# Fitting a Helical Minibinder to RimM

The surface this binder covers on the ribosome maturation factor RimM combines loops bearing charged and nonpolar side chains with a patch of aliphatic and aromatic residues. The binder is a 63-residue miniprotein with two helices.

Target sequence: MEQYLRQLISIEFTDKKEVYTGFLIDYSDDWILLRNNPVDFILDGFVIIKNKNIERIYRDSDHEFTEKVIRLKGLKTNAKDIIPIKDFNSIISFLDKKYGVFQIAKKSAKSAYLGKLIKLNDEELIIDFLDTKGQFGGELSFNPEKIRVFEFDTDYINSLKLVALDHKK

Starting binder: MESAEELEAALQKLHDLMRVVKREIREAREAGNHDGLEDLRELLFTAKQMELEAQIEMGKARQ

This is the structural model for those sequences.
Amino acid sequence: MEQYLRQLISIEFTDKKEVYTGFLIDYSDDWILLRNNPVDFILDGFVIIKNKNIERIYRDSDHEFTEKVIRLKGLKTNAKDIIPIKDFNSIISFLDKKYGVFQIAKKSAKSAYLGKLIKLNDEELIIDFLDTKGQFGGELSFNPEKIRVFEFDTDYINSLKLVALDHKK
Amino acid sequence: MESAEELEAALQKLHDLMRVVKREIREAREAGNHDGLEDLRELLFTAKQMELEAQIEMGKARQ
């Protein structure tokens, strides 16, 4: 991992259903933090990935070209804040305090969940689910051990946060 | 509201589309062909957003 710090990389899980691409900001024994590169030359939010069941971490000539273009455009590849990624509770506390709404993914690539923190203990994470129409109101419970990926500060999340705020007026 | 099966099929079609569009972008760039390249990039971004919306709907449906 150290060799990839501040470089554009891709991370592939053993089930090969998901690939995450981004600039490596930081890592711990349990978590990896990327500046998210979802498509082409776009940087959009951040991704925190569980450091388990990773098939490979790689960088090729396509990554090198993409990184060159991103740097020539002057886009910011790092975070302004120190983001705590040593353990699950620190991640959730940071996401709740700094951003409010975050995205969760489990092992399956078929489902994603947006929401804000209601409760966290050793057995469950409970969020107030934010739907695709910007409406809160559903409670969802997750086993912390089954959560693989967090995303935050993406344009999509920030856009739905604005819709949700407008509903309150 | 679409069923879980309809959402899975949509996700698969979106993944296939994104793979094709990424390849077309790469080939166009390597050939020096800039016609339509920006349109392909916009399509890729739109497909990625549609993928996320389908994933969120799937999460709601599987609750």
């Amino acid at each position: 991992m150290e060799q990839y710090l501040r470089q554009l990389i891709s991370i592939e899980f053993t089930d090969k259903k998901e690939v995450y691409t981004g600039f490596l900001i930081d890592y711990s024994d349990d978590w990896i933090l990327l500046r998210n590169n979802p498509v082409d030359f776009i940087l959009d939010g951040f991704v925190i990935i569980k450091n388990k069941n990773i098939e490979r971490i790689y960088r090729d000539s396509d990554h090198e070209f993409t990184e060159k273009v991103i740097r020539l455009k002057g886009l910011k590849t790092n975070a302004k804040d120190i983001i705590p990624i040593k353990d699950f509770n620190s991640i959730i506390s940071f996401l709740d305090k700094k951003y409010g709404v975050f995205q969760i993914a489990k092992k399956s690539a078929k489902s994603a969940y947006l929401g804000k923190l209601i409760k966290l203990n050793d057995e469950e994470l409970i969020i107030d689910f934010l739907d695709t129409k910007g409406q809160f109101g559903g409670e969802l419970s997750f086993n912390p051990e089954k959560i693989r990926v967090f995303e935050f500060d993406t344009d999509y999340i920030n856009s739905l946060k604005l819709v949700a705020l407008d509903h309150k007026k | 509201m679409e069923s879980a099966e309809e959402l899975e099929a949509a996700l698969q079609k979106l993944h296939d589309l994104m793979r094709v569009v990424k390849r077309e972008i790469r080939e166009a760039r390597e050939a020096g062909n800039h016609d339509g390249l920006e349109d392909l990039r916009e399509l890729l971004f739109t497909a990625k957003q549609m993928e996320l919306e389908a994933q969120i709907e799937m999460g709601k449906a599987r609750q």

All structures and outcomes here come from a prediction model rather than measurement, so real binding may differ. Each design makes substitutions in the template, the best binder so far, and is compared with it.

## 1. Glu8→Val, Phe45→Glu, Glu53→Asp

Problem: Do these substitutions help, hurt or make no difference?

Solution: They are predicted to hurt badly. In the template, Glu8 forms a salt bridge with target Lys110, Phe45 rests on target Val39 and Ile42, and Glu53 meets target Tyr156. The variant cannot be placed reliably, so its contacts are unknown. Putting a carboxylate against nonpolar side chains is one plausible cost.

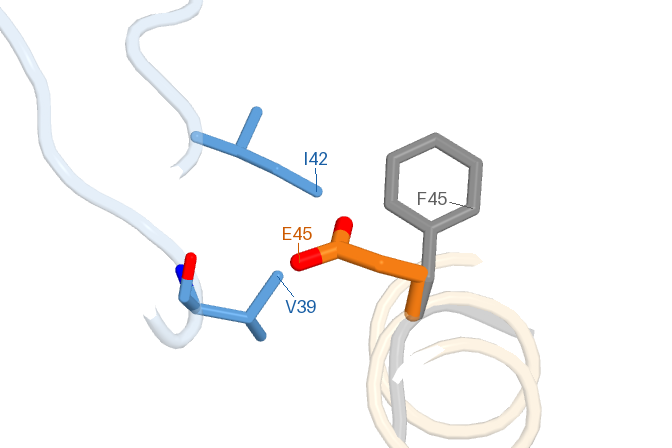
Phe45→Glu overlaid on the template's pose near target Val39 and Ile42, with the old side chain gray, the new one orange and target residues blue. These views use one predicted model apiece and draw its polar contacts as dashes; the text counts only contacts that most of the models share.

## 2. Glu8→Val, Arg62→Tyr

Problem: Is this variant a weaker or stronger partner for RimM?

Solution: Neither, by prediction, so the template stays. Val8 still touches target Lys110 but cannot form the salt bridge, while Tyr62 removes a positive charge near that same lysine. A lost attraction and a relieved repulsion may cancel.

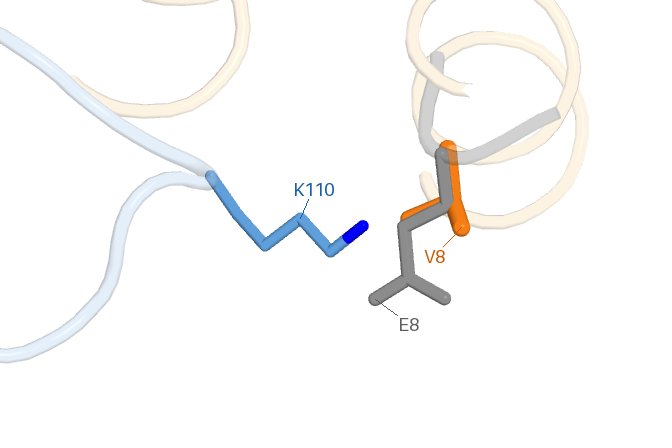
Glu8→Val beside target Lys110.

## 3. Arg26→Val

Problem: Should this design bind worse than the template?

Solution: No, it is expected to bind about the same, and is not kept. Arg26, in the first helix, only grazes target Asp62, and valine makes no lasting contact. There seems to be little to lose here in this template.

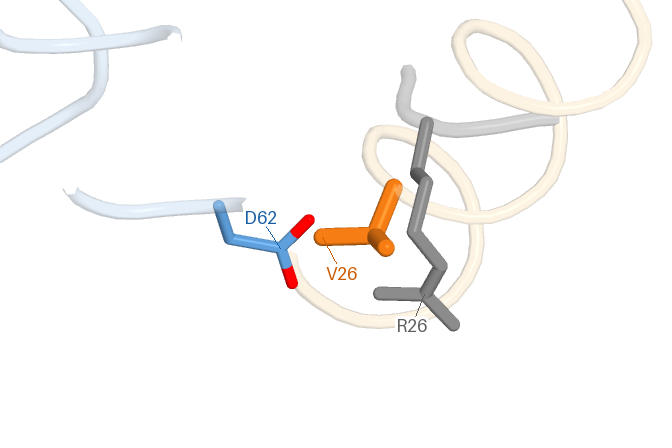
Arg26→Val beside target Asp62.

## 4. Phe45→Val, Gln55→Arg

Problem: Is this pair an upgrade for binding?

Solution: Yes, a predicted upgrade, and it becomes the template. In the second helix, Val45 keeps target Val39 but loses its packing against Ile42. Arg55 does what glutamine did, lying along target Lys110, Ser111 and Ala112 and hydrogen bonding to the backbone of Ala109 and Ala112. These contacts do not explain the gain.

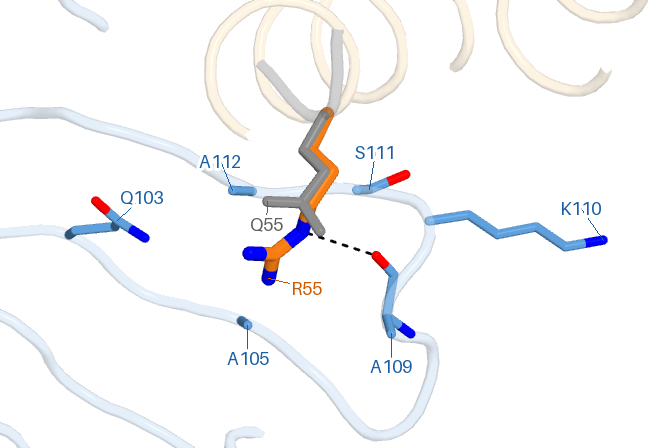
Gln55→Arg beside target Ala109, Lys110, Ser111 and Ala112.

## 5. Lys48→Glu, Gln49→Ser, Glu53→Ile

Problem: Is the binder worse after these substitutions?

Solution: Yes, modelled binding is worse. Lys48 leans on target Val39, which glutamate only brushes, and the shorter Ser49 no longer reaches target Tyr156. Ile53 still meets that tyrosine. Thinner packing may outweigh a new hydrogen bond from binder Arg62 to target Ser111.

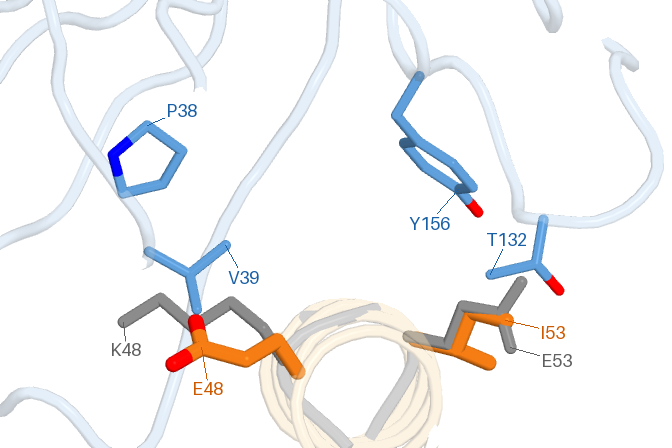
Glu53→Ile and Lys48→Glu with target Pro38, Val39, Thr132 and Tyr156.

## 6. Leu11→Gln, Leu44→Phe, Arg62→His

Problem: What is the verdict: a help, a hindrance or neither?

Solution: A predicted help, and all three enter the template. Leu44 touches only target Val39, whereas the broader Phe44 also covers Pro38. Binder Lys22 gains a hydrogen bond to that proline's backbone, and Arg26 settles against target Asp62, though Val45 and Lys48 leave target Val39. Gln11 loosens the contact with target Lys110, and His62 has no steady partner. The ring is a plausible source of the gain, but it is not tested alone here.

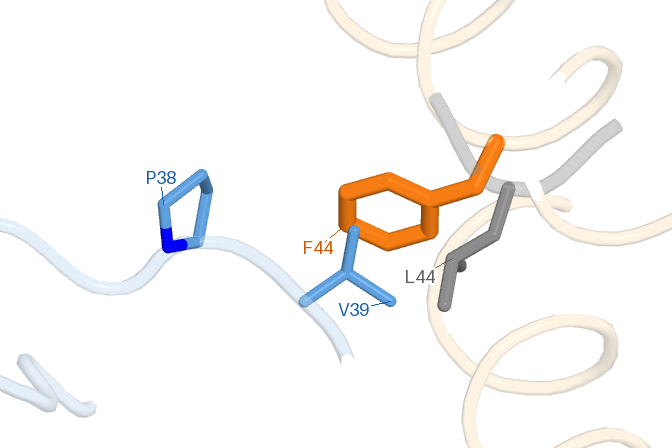
Leu44→Phe beside target Pro38 and Val39.

## 7. Glu8→Lys, Val45→Thr, Arg55→Ala

Problem: How does this trio rate: helpful, harmful or neutral?

Solution: Harmful, the model predicts. Lys8 replaces the salt bridge to target Lys110 with a like charge. Ala55 keeps the backbone-to-backbone bond with target Ala112 but loses the bond to Ala109 and the packing against Ala109 and Lys110. Thr45, like valine, skims target Ile42, so the cost probably lies at the other two positions.

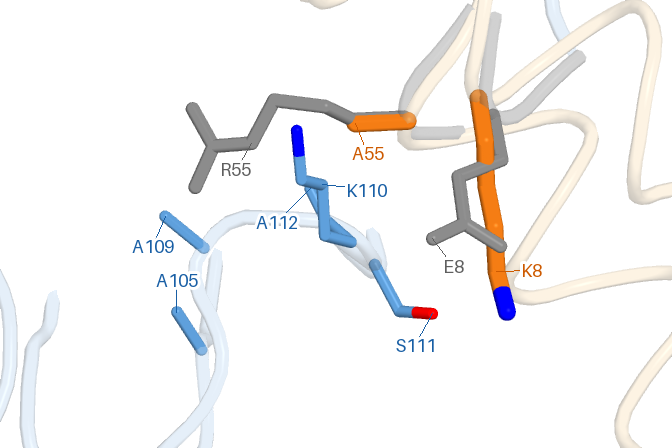
Arg55→Ala and Glu8→Lys around target Ala109, Lys110, Ser111 and Ala112.

## 8. Leu52→Thr, Glu53→His, Gln63→Asn

Problem: Does this design make a weaker or stronger partner?

Solution: Weaker, it appears from the prediction. Thr52 loses leucine's contact with target Gln103, and His53 loses glutamate's hydrogen bond to target Tyr156. Near the binder's end, Asn63 trades target Leu140 and a bond to the Ser141 backbone for Tyr113. Any of these could contribute.

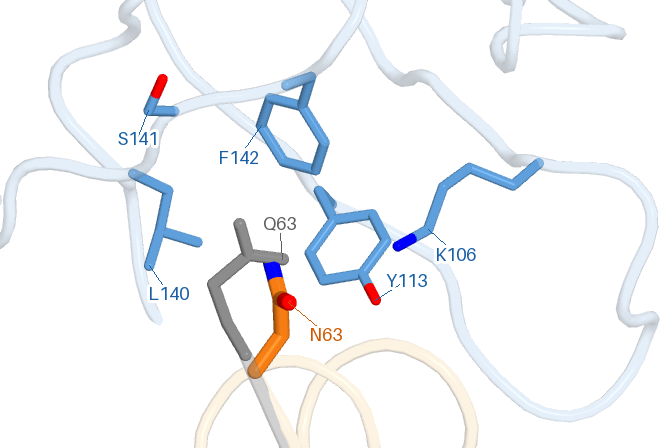
Gln63→Asn near target Tyr113, Leu140 and Ser141.

## 9. Phe44→Ala

Problem: Should we expect worse binding than the template's?

Solution: Yes, computed binding is worse. Alanine still touches target Val39 but no longer reaches Pro38, and binder Arg26 slips off target Asp62. This lone substitution shows that Phe44 contributes in the model, probably because an aromatic face stacks well on a proline ring.

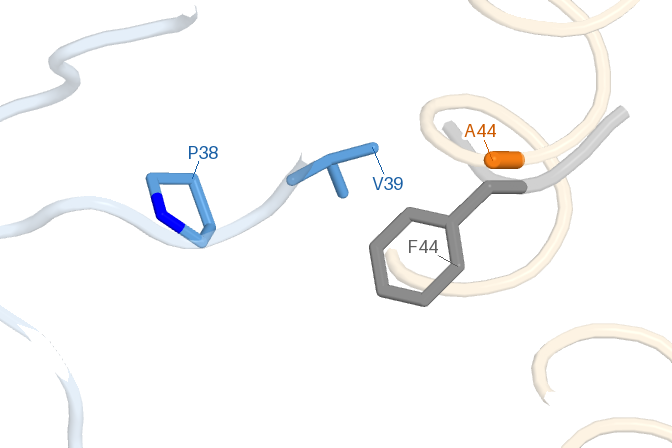
Phe44→Ala beside target Pro38 and Val39.

## 10. Gln49→Ile, Glu53→Gln, Ile56→Asn

Problem: Is this set an upgrade over the template?

Solution: No, it is a large predicted downgrade. Ile56 nestles among target Ala112, Leu114, Phe129, Thr132 and Tyr156, while asparagine offers only a hydrogen bond to the tyrosine. Ile49 loses touch with that tyrosine, and Gln53 no longer hydrogen bonds to it. A polar amide in a largely hydrophobic pocket is the likeliest cause, though the other substitutions may share the blame.

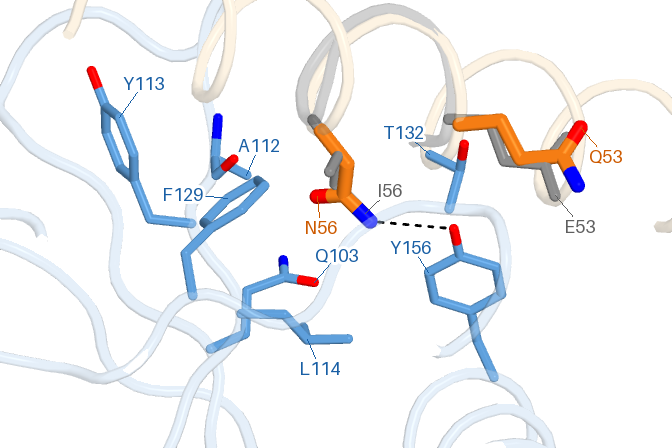
Ile56→Asn and Glu53→Gln among target Ala112, Leu114, Phe129, Thr132 and Tyr156.

## 11. Arg41→Ile

Problem: Does this substitution leave a worse binder?

Solution: No, it is predicted to bind better and becomes the template. Arg41 forms a salt bridge with target Asp40 and touches Ile42, whereas isoleucine simply rests against Asp40. The contacts alone do not explain the improvement. Binder Arg29 pairs with that aspartate in the resulting design, so a second arginine may be unnecessary.

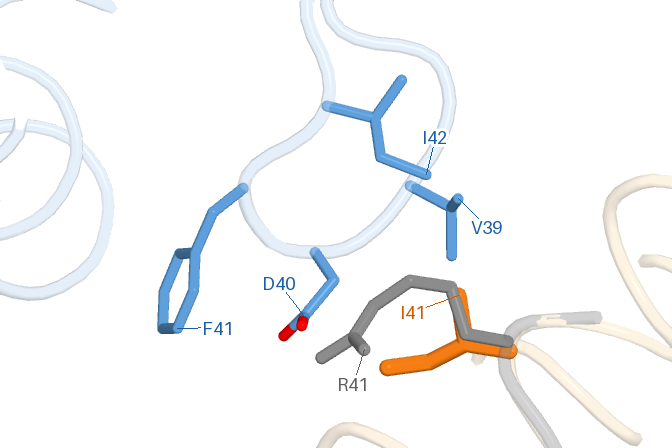
Arg41→Ile near target Val39, Asp40, Phe41 and Ile42.

## 12. Lys48→Tyr, Glu57→Asp

Problem: Is this pair a help, a hindrance or neither?

Solution: A hindrance, by prediction. Tyr48 keeps the contact with target Pro38 and adds hydrogen bonds to target Asn36 and Asp44, while Asp57 preserves the bond to target Thr132. Losses elsewhere may outweigh the new bonds: binder Leu52 leaves target Gln103, and binder Arg29 leaves target Phe41.

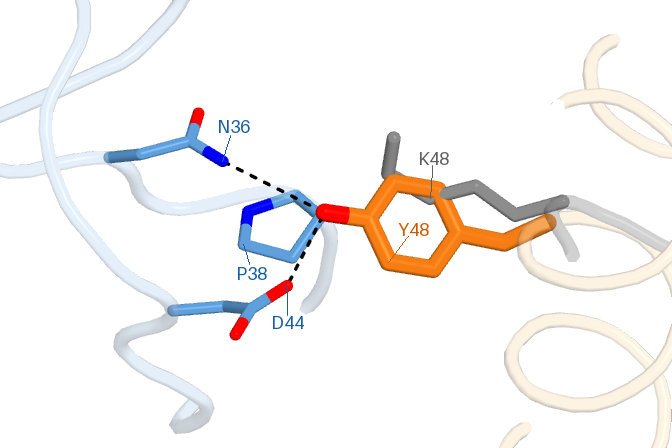
Lys48→Tyr near target Asn36, Pro38 and Asp44.

## 13. Arg29→Lys, Glu51→Tyr, Arg55→Tyr

Problem: Do these substitutions help, hurt or leave binding unchanged?

Solution: They are expected to hurt greatly. The model finds no dependable placement, so only the old contacts offer clues. Arg29 pairs with target Asp40, Arg55 bonds to the backbone of target Ala109, and Glu51 has no regular partner. A rigid ring at position 55 may fit that loop poorly.

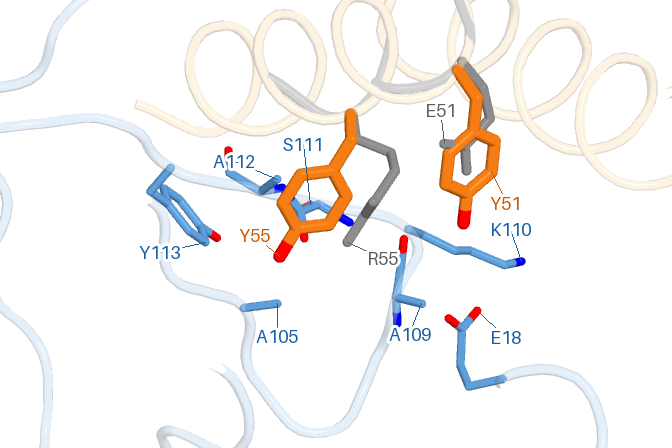
Arg55→Tyr and Glu51→Tyr overlaid on the template's pose near target Glu18 and Ala109 through Tyr113.

## 14. Phe44→His, Leu52→Thr

Problem: Is this variant a stronger or weaker partner?

Solution: Weaker, the model suggests. His44 gains a hydrogen bond to target Asp40 but gives up Pro38, and binder Lys22 loses its bond to that proline. Thr52 again keeps target Tyr156 but not Gln103. The new polar contact seems a poor exchange for nonpolar packing.

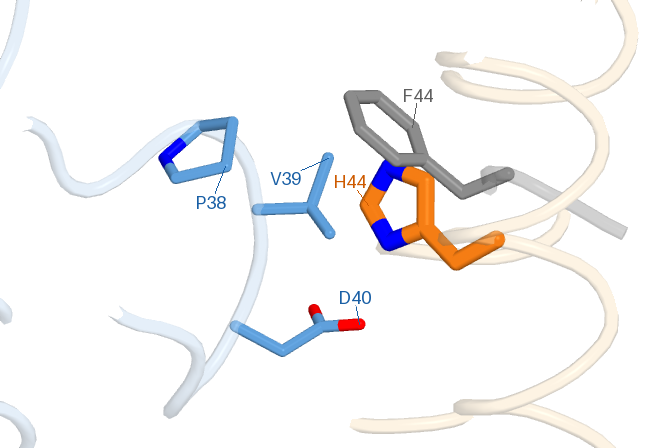
Phe44→His beside target Pro38, Val39 and Asp40.

## 15. Gln11→Phe, Phe44→Ile

Problem: Should this design bind less well than the template?

Solution: Yes, predicted binding is far worse. Phe11 lies against target Lys110, which glutamine hardly reaches. Ile44 holds target Val39 but not Pro38, and binder Lys22 and Arg26 lose their packing. The missing ring probably matters, but the contacts do not explain why the drop is so large.

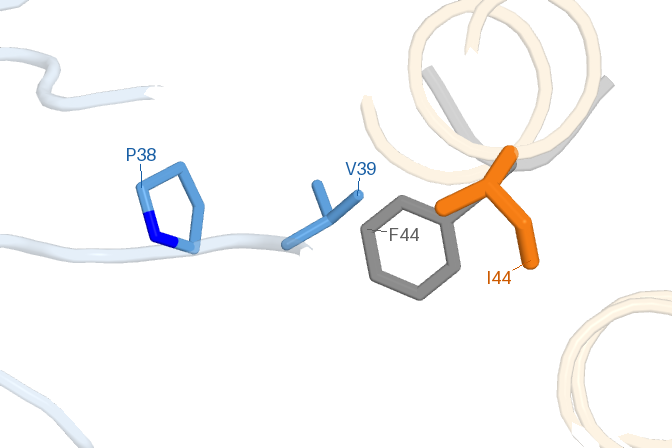
Phe44→Ile beside target Pro38 and Val39.

## 16. Lys22→Met, Leu52→Ile

Problem: Are these substitutions an upgrade?

Solution: No, they are a steep predicted downgrade. Met22 still touches target Val39 but lacks the amino group that bonds to the Pro38 backbone. Ile52 keeps target Tyr156 and loses Gln103, and binder Arg26 loses its salt bridge to target Asp62. Similar size apparently does not make up for altered chemistry and branching.

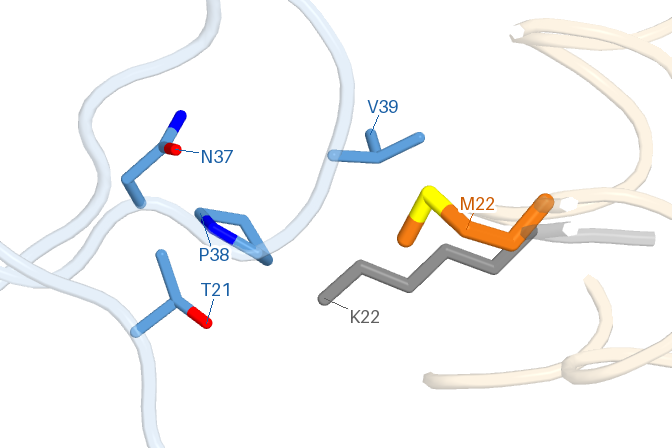
Lys22→Met near target Thr21, Asn37, Pro38 and Val39.

## What RimM wants from a binder

The best overall is design 11, predicted to bind far better than the start. It carries Leu11→Gln, Arg41→Ile, Leu44→Phe, Phe45→Val, Gln55→Arg and Arg62→His.

Final binder: MESAEELEAAQQKLHDLMRVVKREIREAREAGNHDGLEDLIELFVTAKQMELEARIEMGKAHQ

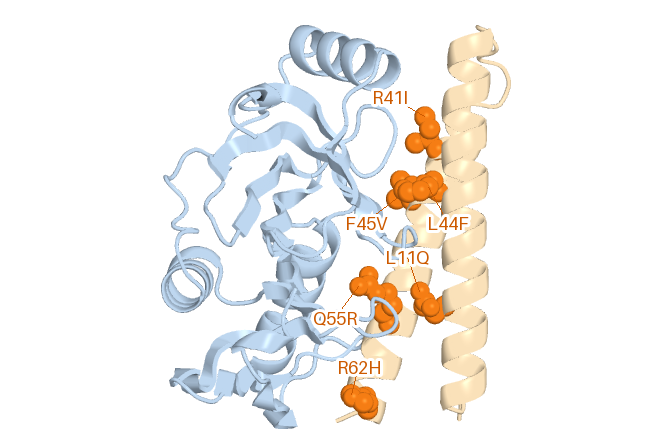
The final complex, with the target pale blue, the binder pale orange and side chains that differ from the start as orange spheres.

The predictions favor a nonpolar ridge along the second helix. Single substitutions support Phe44 over target Pro38 and Val39, and isoleucine rather than arginine at binder position 41. Combined substitutions suggest keeping Ile56 in the hydrophobic pocket and Leu52 across target Gln103 and Tyr156.

Around that ridge, the favored design uses long polar side chains: Lys22 and Arg55 bond to the backbone of target loops, Glu53 bonds to target Tyr156, and Arg29 pairs with target Asp40.

The predictions disfavor designs that shrink Phe44, reshape Leu52, make position 56 polar, or put alanine or tyrosine at position 55, although only the first is tested alone. They also caution against gaining hydrogen bonds at the expense of existing packing.